Client: The site is mostly a helical surface where acidic side chains sit among arginines, with a few hydrophobic residues between them and on a neighbouring strand. How does a binder complement one charge without running into the next?

Consultant: That is the problem posed by this target, a DUF167 domain-containing protein from Chaetomiaceae, possibly just one domain of it. The structures are predicted, and every effect described comes from a computed assessment of the interface rather than a measurement.

Client: The target sequence is: MASRAIWYELAAKQAARNTLFLRCDITTGAPTSRQGIIAITEPAIKISVAAPARERRANHAVVKVLAEALNLRESNVQIIRGIKSRVKTFTAQGWWIDEPGEDRCLRRVLEYLEEARLNGGRRR

The starting binder, a nanobody numbered sequentially along its chain, is: EVQLQASGGGLVQAGGSLRLSCAASRSNPRIISMGWYRQAPGKQRELVASIIGETFTLYPDSVKGRFAISRDNAENTVYLQMNSLKPEDTAVYYCNTRGSRGRDFWGQGTQVTVSS

In silico complex, binder last:
Amino acid sequence: MASRAIWYELAAKQAARNTLFLRCDITTGAPTSRQGIIAITEPAIKISVAAPARERRANHAVVKVLAEALNLRESNVQIIRGIKSRVKTFTAQGWWIDEPGEDRCLRRVLEYLEEARLNGGRRR
Amino acid sequence: EVQLQASGGGLVQAGGSLRLSCAASRSNPRIISMGWYRQAPGKQRELVASIIGETFTLYPDSVKGRFAISRDNAENTVYLQMNSLKPEDTAVYYCNTRGSRGRDFWGQGTQVTVSS
């Protein structure tokens, strides 16, 4: 079956947290003015980073992009797959991800990503 | 201030179709998403369709394949085409928009009643 760009898993028990999953397609070495989310597609979120194609720096740059877009701390976003690959999977956790309602959560994720995409052509 | 007007509800036989529309009274170039919710008596309001940006759509499984959301950006209008309607689709349907920084605007609801 085709992979989706975003999905999430409900906490198994009361003490656990919901986890958001994001599949991303990464372009490295981009000009700083084009760093950010460049497209949101069904199989992947396309992200461009200025960091060189060195796995640690590129992965950290993507964590920064995602955390800022999702209004989360960087410590709440982690790479779990594709450390050395262009296609990577990240997890995120946070208070608004723990709120009930999968469809509402996914809509909010996409809204945050779209807002970040629209702002991505402007320097901060 | 954004004001939303929803229309197109009514009474329809099971298996029938309705098209809802919701127009914003003022243009807002920073609209991030538009959507439709419904609420039946005694139930919580639930999302039934969203369009994020211009083209990315979401539907819960209960309506997927039967409902279609679309957006006319020139008129700031969102539509919900509802096909193969079932009695369990009976509810008040509300539209909303979300702007930059999470500002929500809601329309007045429109009643949809599907008879068996």

Each trial alters the incumbent, the best design so far. What does R98S, in the binder's CDR3, do?

Consultant: It ranks better and becomes the incumbent. Binder R98 forms a salt bridge with target E111 but also lies near target R108. Serine keeps a hydrogen bond to E111 without the positive charge, and R108 now pairs with binder D104 and the backbone of G102. Relief of repulsion probably outweighs the lost salt bridge and the contact that binder F56 gives up with target E42.

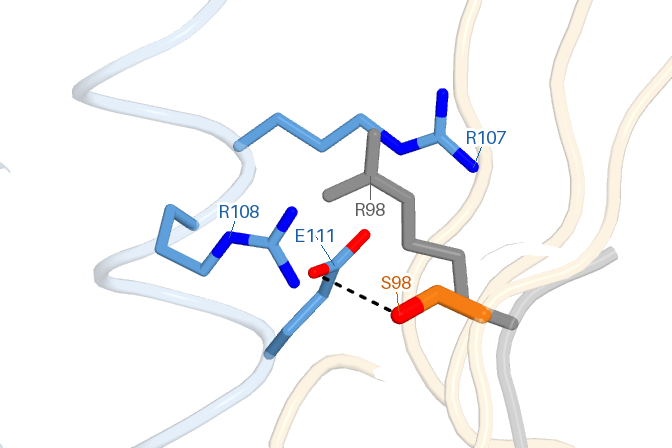
R98S is shown with target R107, R108 and E111, the old side chain in gray, the new one in orange and target residues in blue. Throughout, dashed lines are the polar contacts of just the one model drawn; some don't hold up in repeat predictions, and the text doesn't count them.

Client: What about S33M in CDR1 with G102D in CDR3?

Consultant: The pair ranks far worse. Binder S33 hydrogen-bonds to target R107 and E111, which methionine's side chain cannot replicate, and G102 offers its backbone to target R108. The variant has no reliable placement on the target, so its contacts are unknown and neither substitution can be singled out.

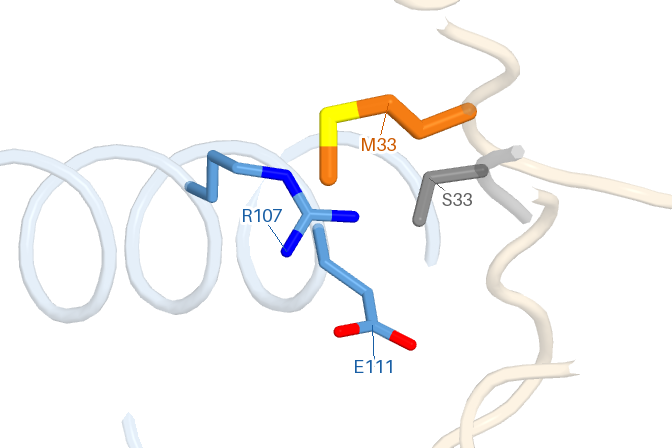
S33M is shown with target R107 and E111.

Client: And N96S alone, in CDR3?

Consultant: Predicted affinity decreases. Binder N96 hydrogen-bonds to target R107, while the shorter serine makes no consistent contact, presumably for lack of reach. Binder S33 also loses its bond to R107, and framework L47 leaves target D103.

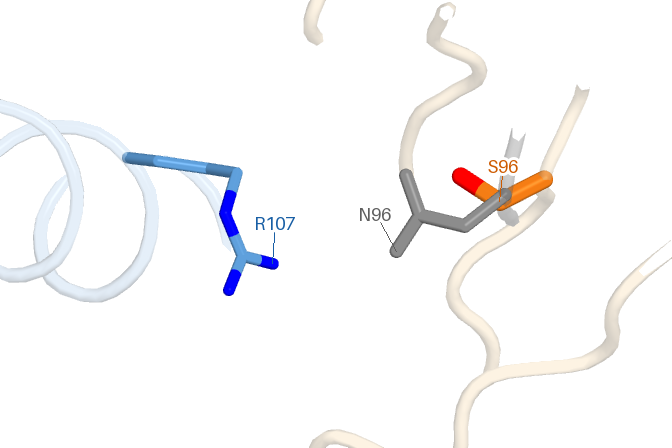
N96S is shown with target R107.

Client: Suppose R30P in CDR1 comes with G53W and F56V in CDR2.

Consultant: That comes out far behind in the prediction. In the incumbent, binder R30 hydrogen-bonds to target N119, G53 grazes E114, and F56 rests on I40 and L110. Proline removes a donor, tryptophan adds bulk and valine shrinks a hydrophobic contact. Any could matter, but no dependable pose emerges to distinguish them.

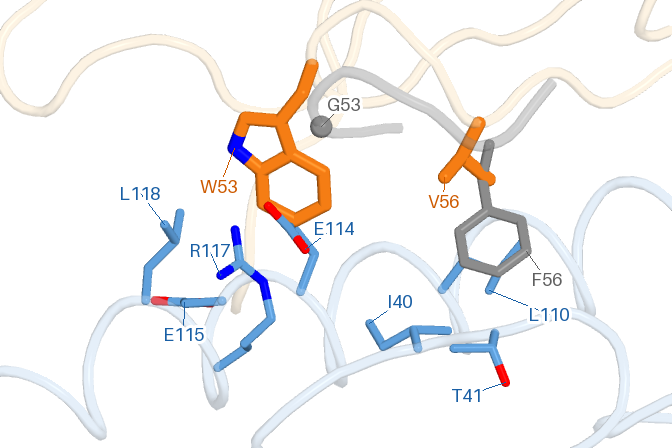
G53W and F56V, laid onto the earlier design's pose, are shown with target I40, L110, E114 and nearby residues.

Client: How do M34G in CDR1, G53Y and G102E fare together?

Consultant: They rank worse. Binder Y53 lies against target E114, E115 and L118, far more contact than glycine makes, but the pose shifts. Binder T55 and F56 pick up E114, while I32 loses E114 and E115, and R30 loses N119. Binder E102 drops the backbone bond to target R108, and position 34 only brushes R107 either way. The ring may be gaining its contacts at CDR1's expense, though its effect is not isolated.

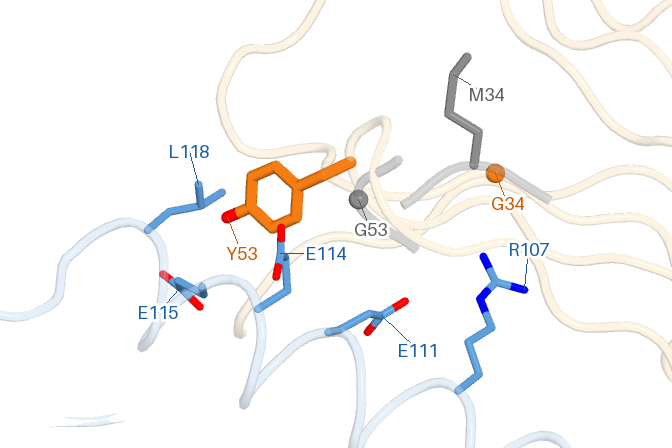
G53Y and M34G are shown with target R107, E111, E114, E115 and L118.

Client: What happens with I32H in CDR1 and S98H?

Consultant: Together they are expected to hurt. Binder I32 spans target E111, E114 and E115, whereas histidine touches only E115. Binder H98 keeps the hydrogen bond to E111 and adds packing there and on R107, but I52 loses target E114 and R101 loses its backbone bond to E115. Glutamates have nonpolar stems, which isoleucine may cover better than a polar ring does.

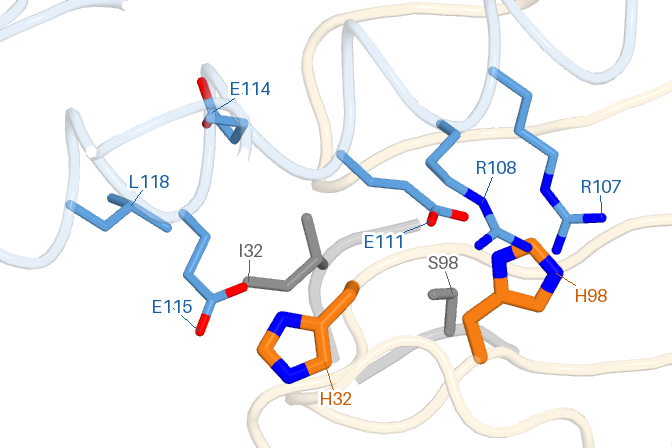
S98H and I32H are shown with target R107, E111, E114, E115 and nearby residues.

Client: Take S33T with S100T and G102A, the latter two in CDR3.

Consultant: Predicted affinity decreases sharply, and the binder finds no convincing pose. Each substitution adds only a methyl group. Binder S33 sits against target E111 and bonds to R107, G102 bonds to R108 through its backbone, and S100 hardly meets E115. Crowding at 33 or lost flexibility at 102 is plausible, but unresolved.

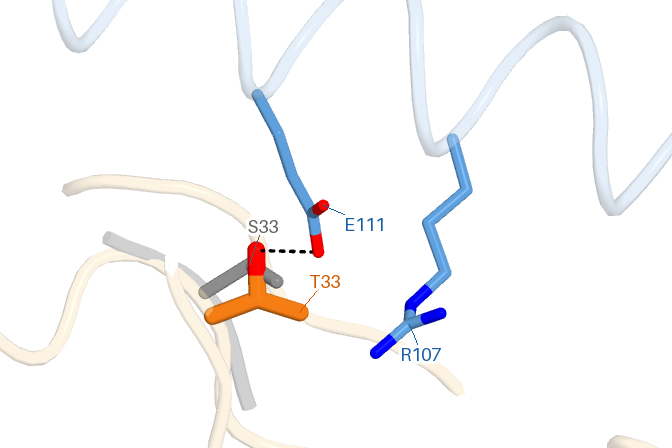
S33T is shown with target R107 and E111.

Client: How about S98K with D104Q, also in CDR3?

Consultant: The ranking is about the same, so the incumbent stays. Binder K98 replaces serine's hydrogen bond to target E111 with a salt bridge, while neutral Q104 gives up the salt bridge to target R108. Binder S33 and S50 also lose contacts with R107, and L47 with D103. Gains and losses may cancel.

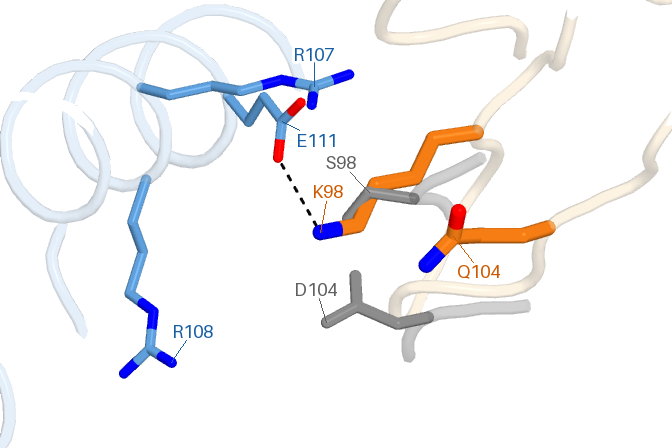
S98K and D104Q are shown with target R107, R108 and E111.

Client: What comes of G35Q in CDR1 with S100N?

Consultant: This variant ranks worse. Binder G35 scarcely touches target R107, and glutamine both packs against it and hydrogen-bonds to it. However, binder S33 loses R107, S98 switches its bond from E111 to R107, and L47 leaves D103. Position 100 stays marginal to target E115. The added bond seems to rearrange the polar network rather than extend it.

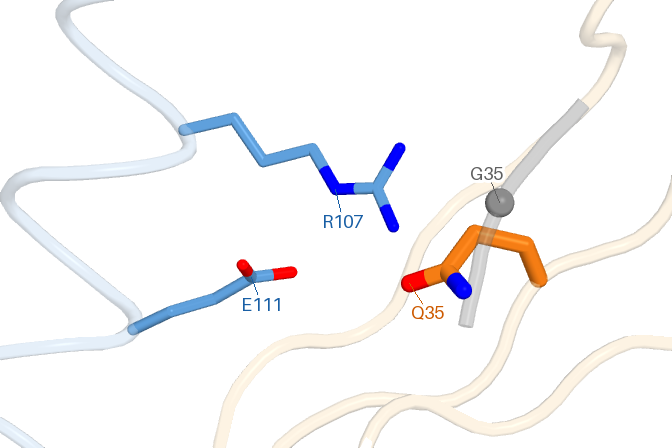
G35Q is shown with target R107 and E111.

Client: And M34D, I52M in CDR2, and S98L?

Consultant: They fall far behind in the prediction, with no trustworthy pose. Binder I52 nestles among target R107, L110, E111 and E114, and methionine has a different shape. Leucine cannot make S98's hydrogen bond to E111. Binder M34 hardly contacts the target and typically faces a nanobody's core, where aspartate could disturb the fold. The cause cannot be assigned.

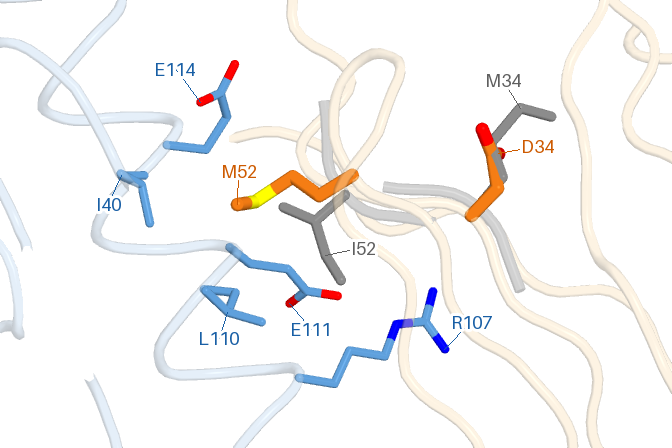
I52M and M34D, laid onto the earlier design's pose, are shown with target I40, R107, L110, E111 and E114.

Client: What does G35R do by itself?

Consultant: It is expected to hurt. Unlike glycine, binder R35 reaches target E111 for a salt bridge, but it also brings positive charge beside target R107. Binder S33 and S50 lose contacts with R107, and L47 with D103. Crowding, compounded by repulsion, is a likely reading.

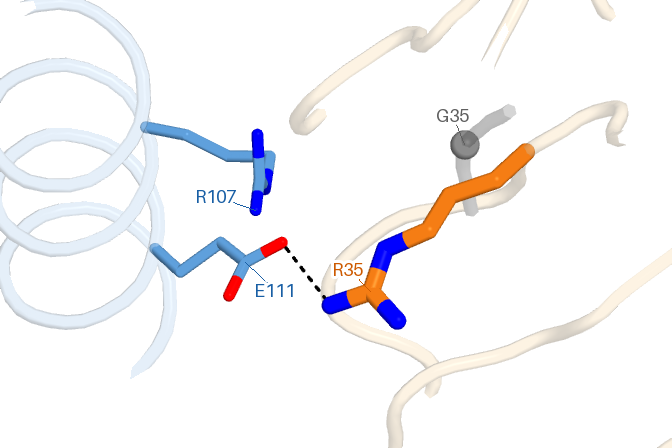
G35R is shown with target R107 and E111.

Client: And G35S?

Consultant: That also ranks worse. Serine, like glycine, only skims target R107, yet binder S33 loses its bond there. Binder D104 moves its salt bridge from target R108 to R107, and G102 loses R108. All the side chains tried at 35 accompany a disturbed network, which suggests that this space is best left empty.

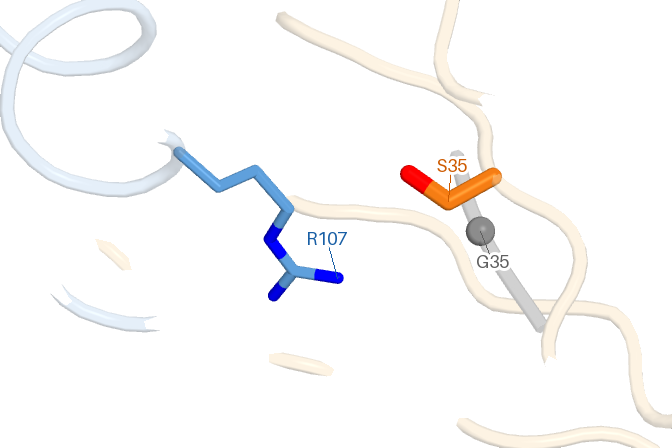
G35S is shown with target R107.

Client: What about G53A and L58V in CDR2, with S98K?

Consultant: Predicted affinity increases, and all three pass into the new incumbent. Binder A53 packs on target E114, which glycine only grazes. Binder V58 trades leucine's contacts with target L106 and L110 for D103 and keeps R107, while K98 forms a salt bridge to E111. Elsewhere, binder R30 and S100 reach target L118 and F56 regains E42, although S33's bond to R107, L47's contact with D103 and I52's with E114 go. No single substitution can take the credit.

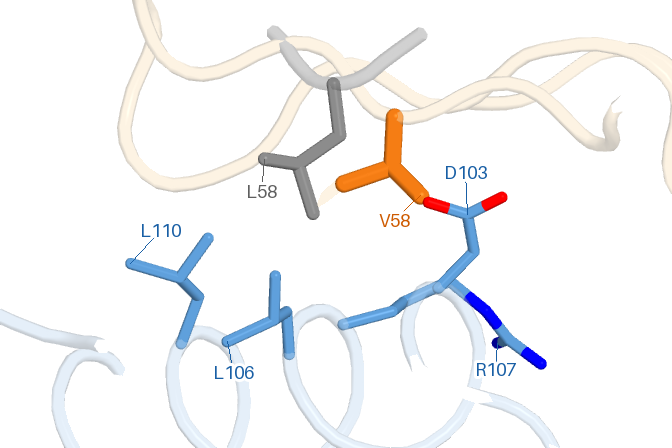
L58V is shown with target D103, L106, R107 and L110.

Client: How does N28I in CDR1 do with D104E?

Consultant: The pair comes out ahead in the prediction and is carried forward. Neither binder position holds a steady target contact before or after, since D104 no longer pairs with R108 by this stage. Binder R101 regains its backbone bond to target E115, while S100 loses L118 and N119. These contacts do not clearly explain the gain, which may involve loop shape.

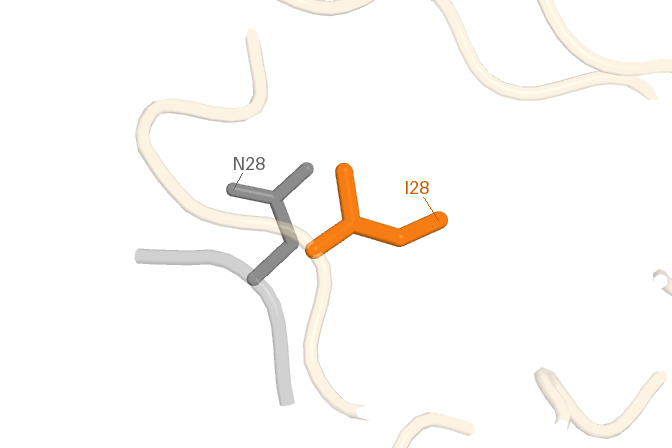
N28I is shown, with no target residue close enough to be drawn.

Client: Would A53K suit its neighbour, target E114?

Consultant: It ranks far worse. Binder K53 packs on E114 as alanine does, but forms no salt bridge, and its charge approaches target R117. Binder I52 also shifts from target R107 and E111 to E114. Repulsion and excess length probably both contribute.

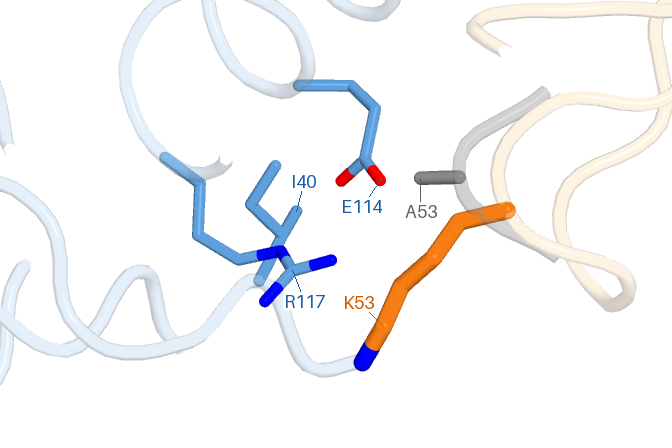
A53K is shown with target I40, E114 and R117.

Client: Consider F56Y with K98R and G99L in CDR3.

Consultant: Predicted affinity decreases. Binder Y56 keeps phenylalanine's packing on target I40, T41 and L110 and bonds to the T41 backbone, but loses E42. Binder R98 retains the E111 salt bridge while coming close to target R107, and position 99 remains peripheral to E115. Binder S100 gains bonds to E115 and N119, and I52 loses R107. Arginine at 98 again meets a like charge, making it a suspect, though not an isolated one.

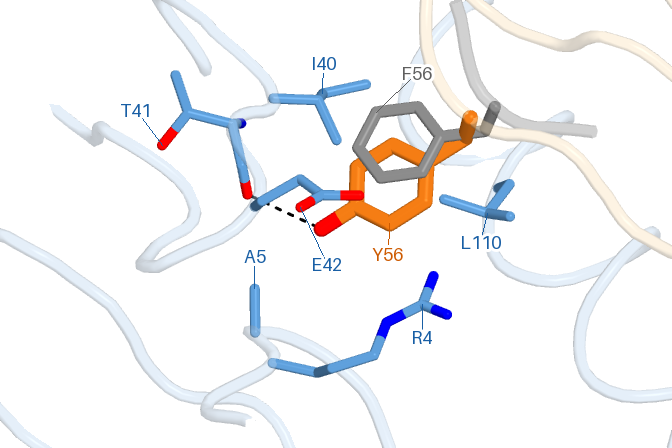
F56Y is shown with target I40, T41, E42, L110 and nearby residues.

Client: What about F56R on its own?

Consultant: It comes out behind in the prediction. Binder R56 makes a salt bridge with target E42, bonds to the T41 backbone and still touches L110. However, it loses phenylalanine's packing on I40 and T41, and binder I52 loses R107. The polar gains apparently cannot replace the ring's hydrophobic cover.

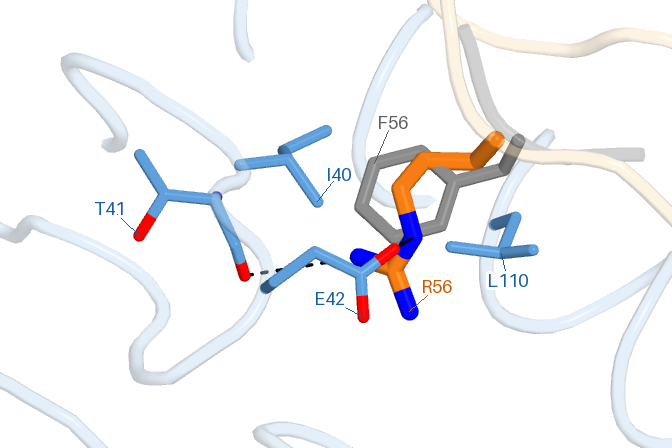
F56R is shown with target I40, T41, E42 and L110.

Client: And F56G?

Consultant: It is expected to hurt greatly. Glycine keeps none of the ring's contacts with target I40, T41, E42 and L110. Binder Y37 gains a bond to R107 and I52 moves from R107 to E114, without making up the loss. This supports F56 as an anchor between the target's strand and helix.

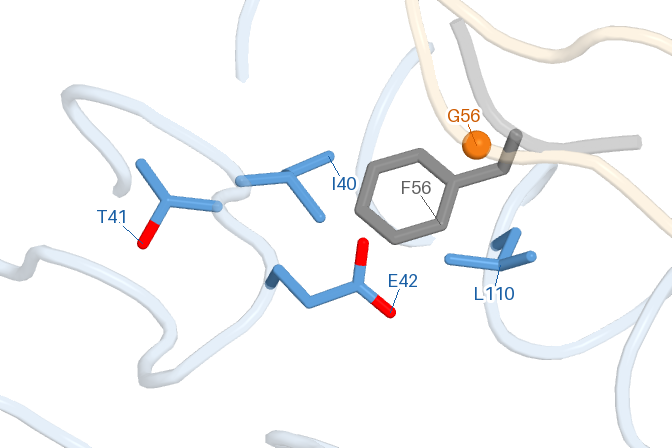
F56G is shown with target I40, T41, E42 and L110.

Client: What do S33E, V58T and R101V in CDR3 do?

Consultant: They rank far worse, and the binder's placement becomes uncertain. Binder S33 hydrogen-bonds to target E111, which a glutamate could repel. Threonine adds polarity where V58 packs on target D103 and R107. Binder R101 bonds to E115 through its backbone and lies near target R124, so valine would remove a like charge, but the effects cannot be separated.

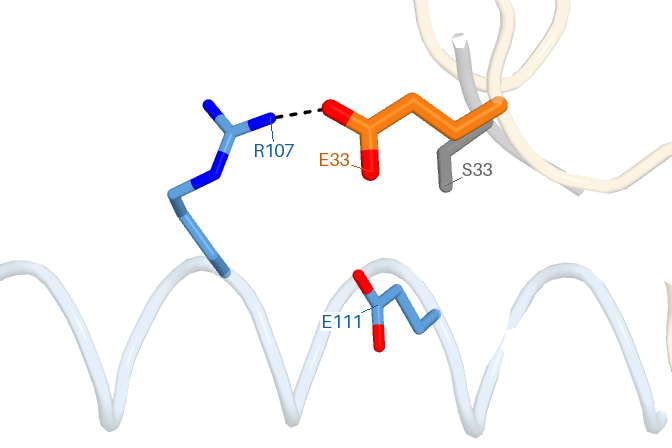
S33E is shown with target R107 and E111.

Client: Which design is best overall?

Consultant: The incumbent carrying N28I, G53A, L58V, R98K and D104E relative to the start. It ranks far better than the starting design, and its interface is predicted with confidence.

Its sequence is: EVQLQASGGGLVQAGGSLRLSCAASRSIPRIISMGWYRQAPGKQRELVASIIAETFTVYPDSVKGRFAISRDNAENTVYLQMNSLKPEDTAVYYCNTKGSRGREFWGQGTQVTVSS

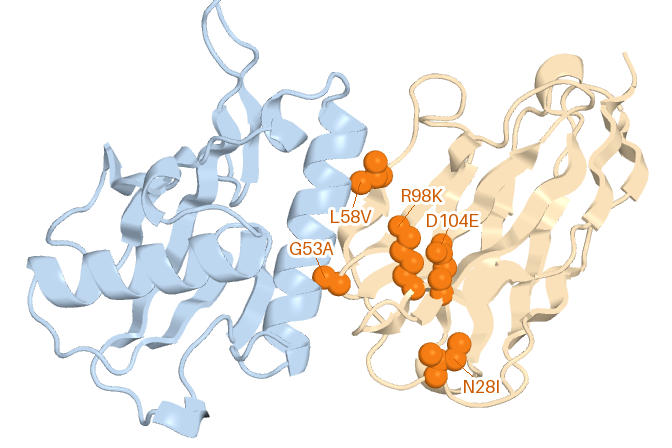
The whole final complex is shown with the target in pale blue, the binder in pale orange and the side chains that differ from the start as orange spheres.

Client: So what does this target want from a binder?

Consultant: The predictions favor phenylalanine at binder position 56, covering target I40, T41, E42 and L110, and aliphatic side chains at 32, 52 and 58 along the helix. Target E111 is served by serine at binder position 33 and lysine or serine at 98. Every variant altering S33 fares far worse, though always with other substitutions present. The predictions also favor a small residue at 53, glycine at 35 and asparagine over serine at 96.

They disfavor stripping the ring from 56, and adding bulk that gains contacts by displacing its neighbours. They also disfavor reaching for a glutamate with a positive charge that lands beside target R107, R108 or R117.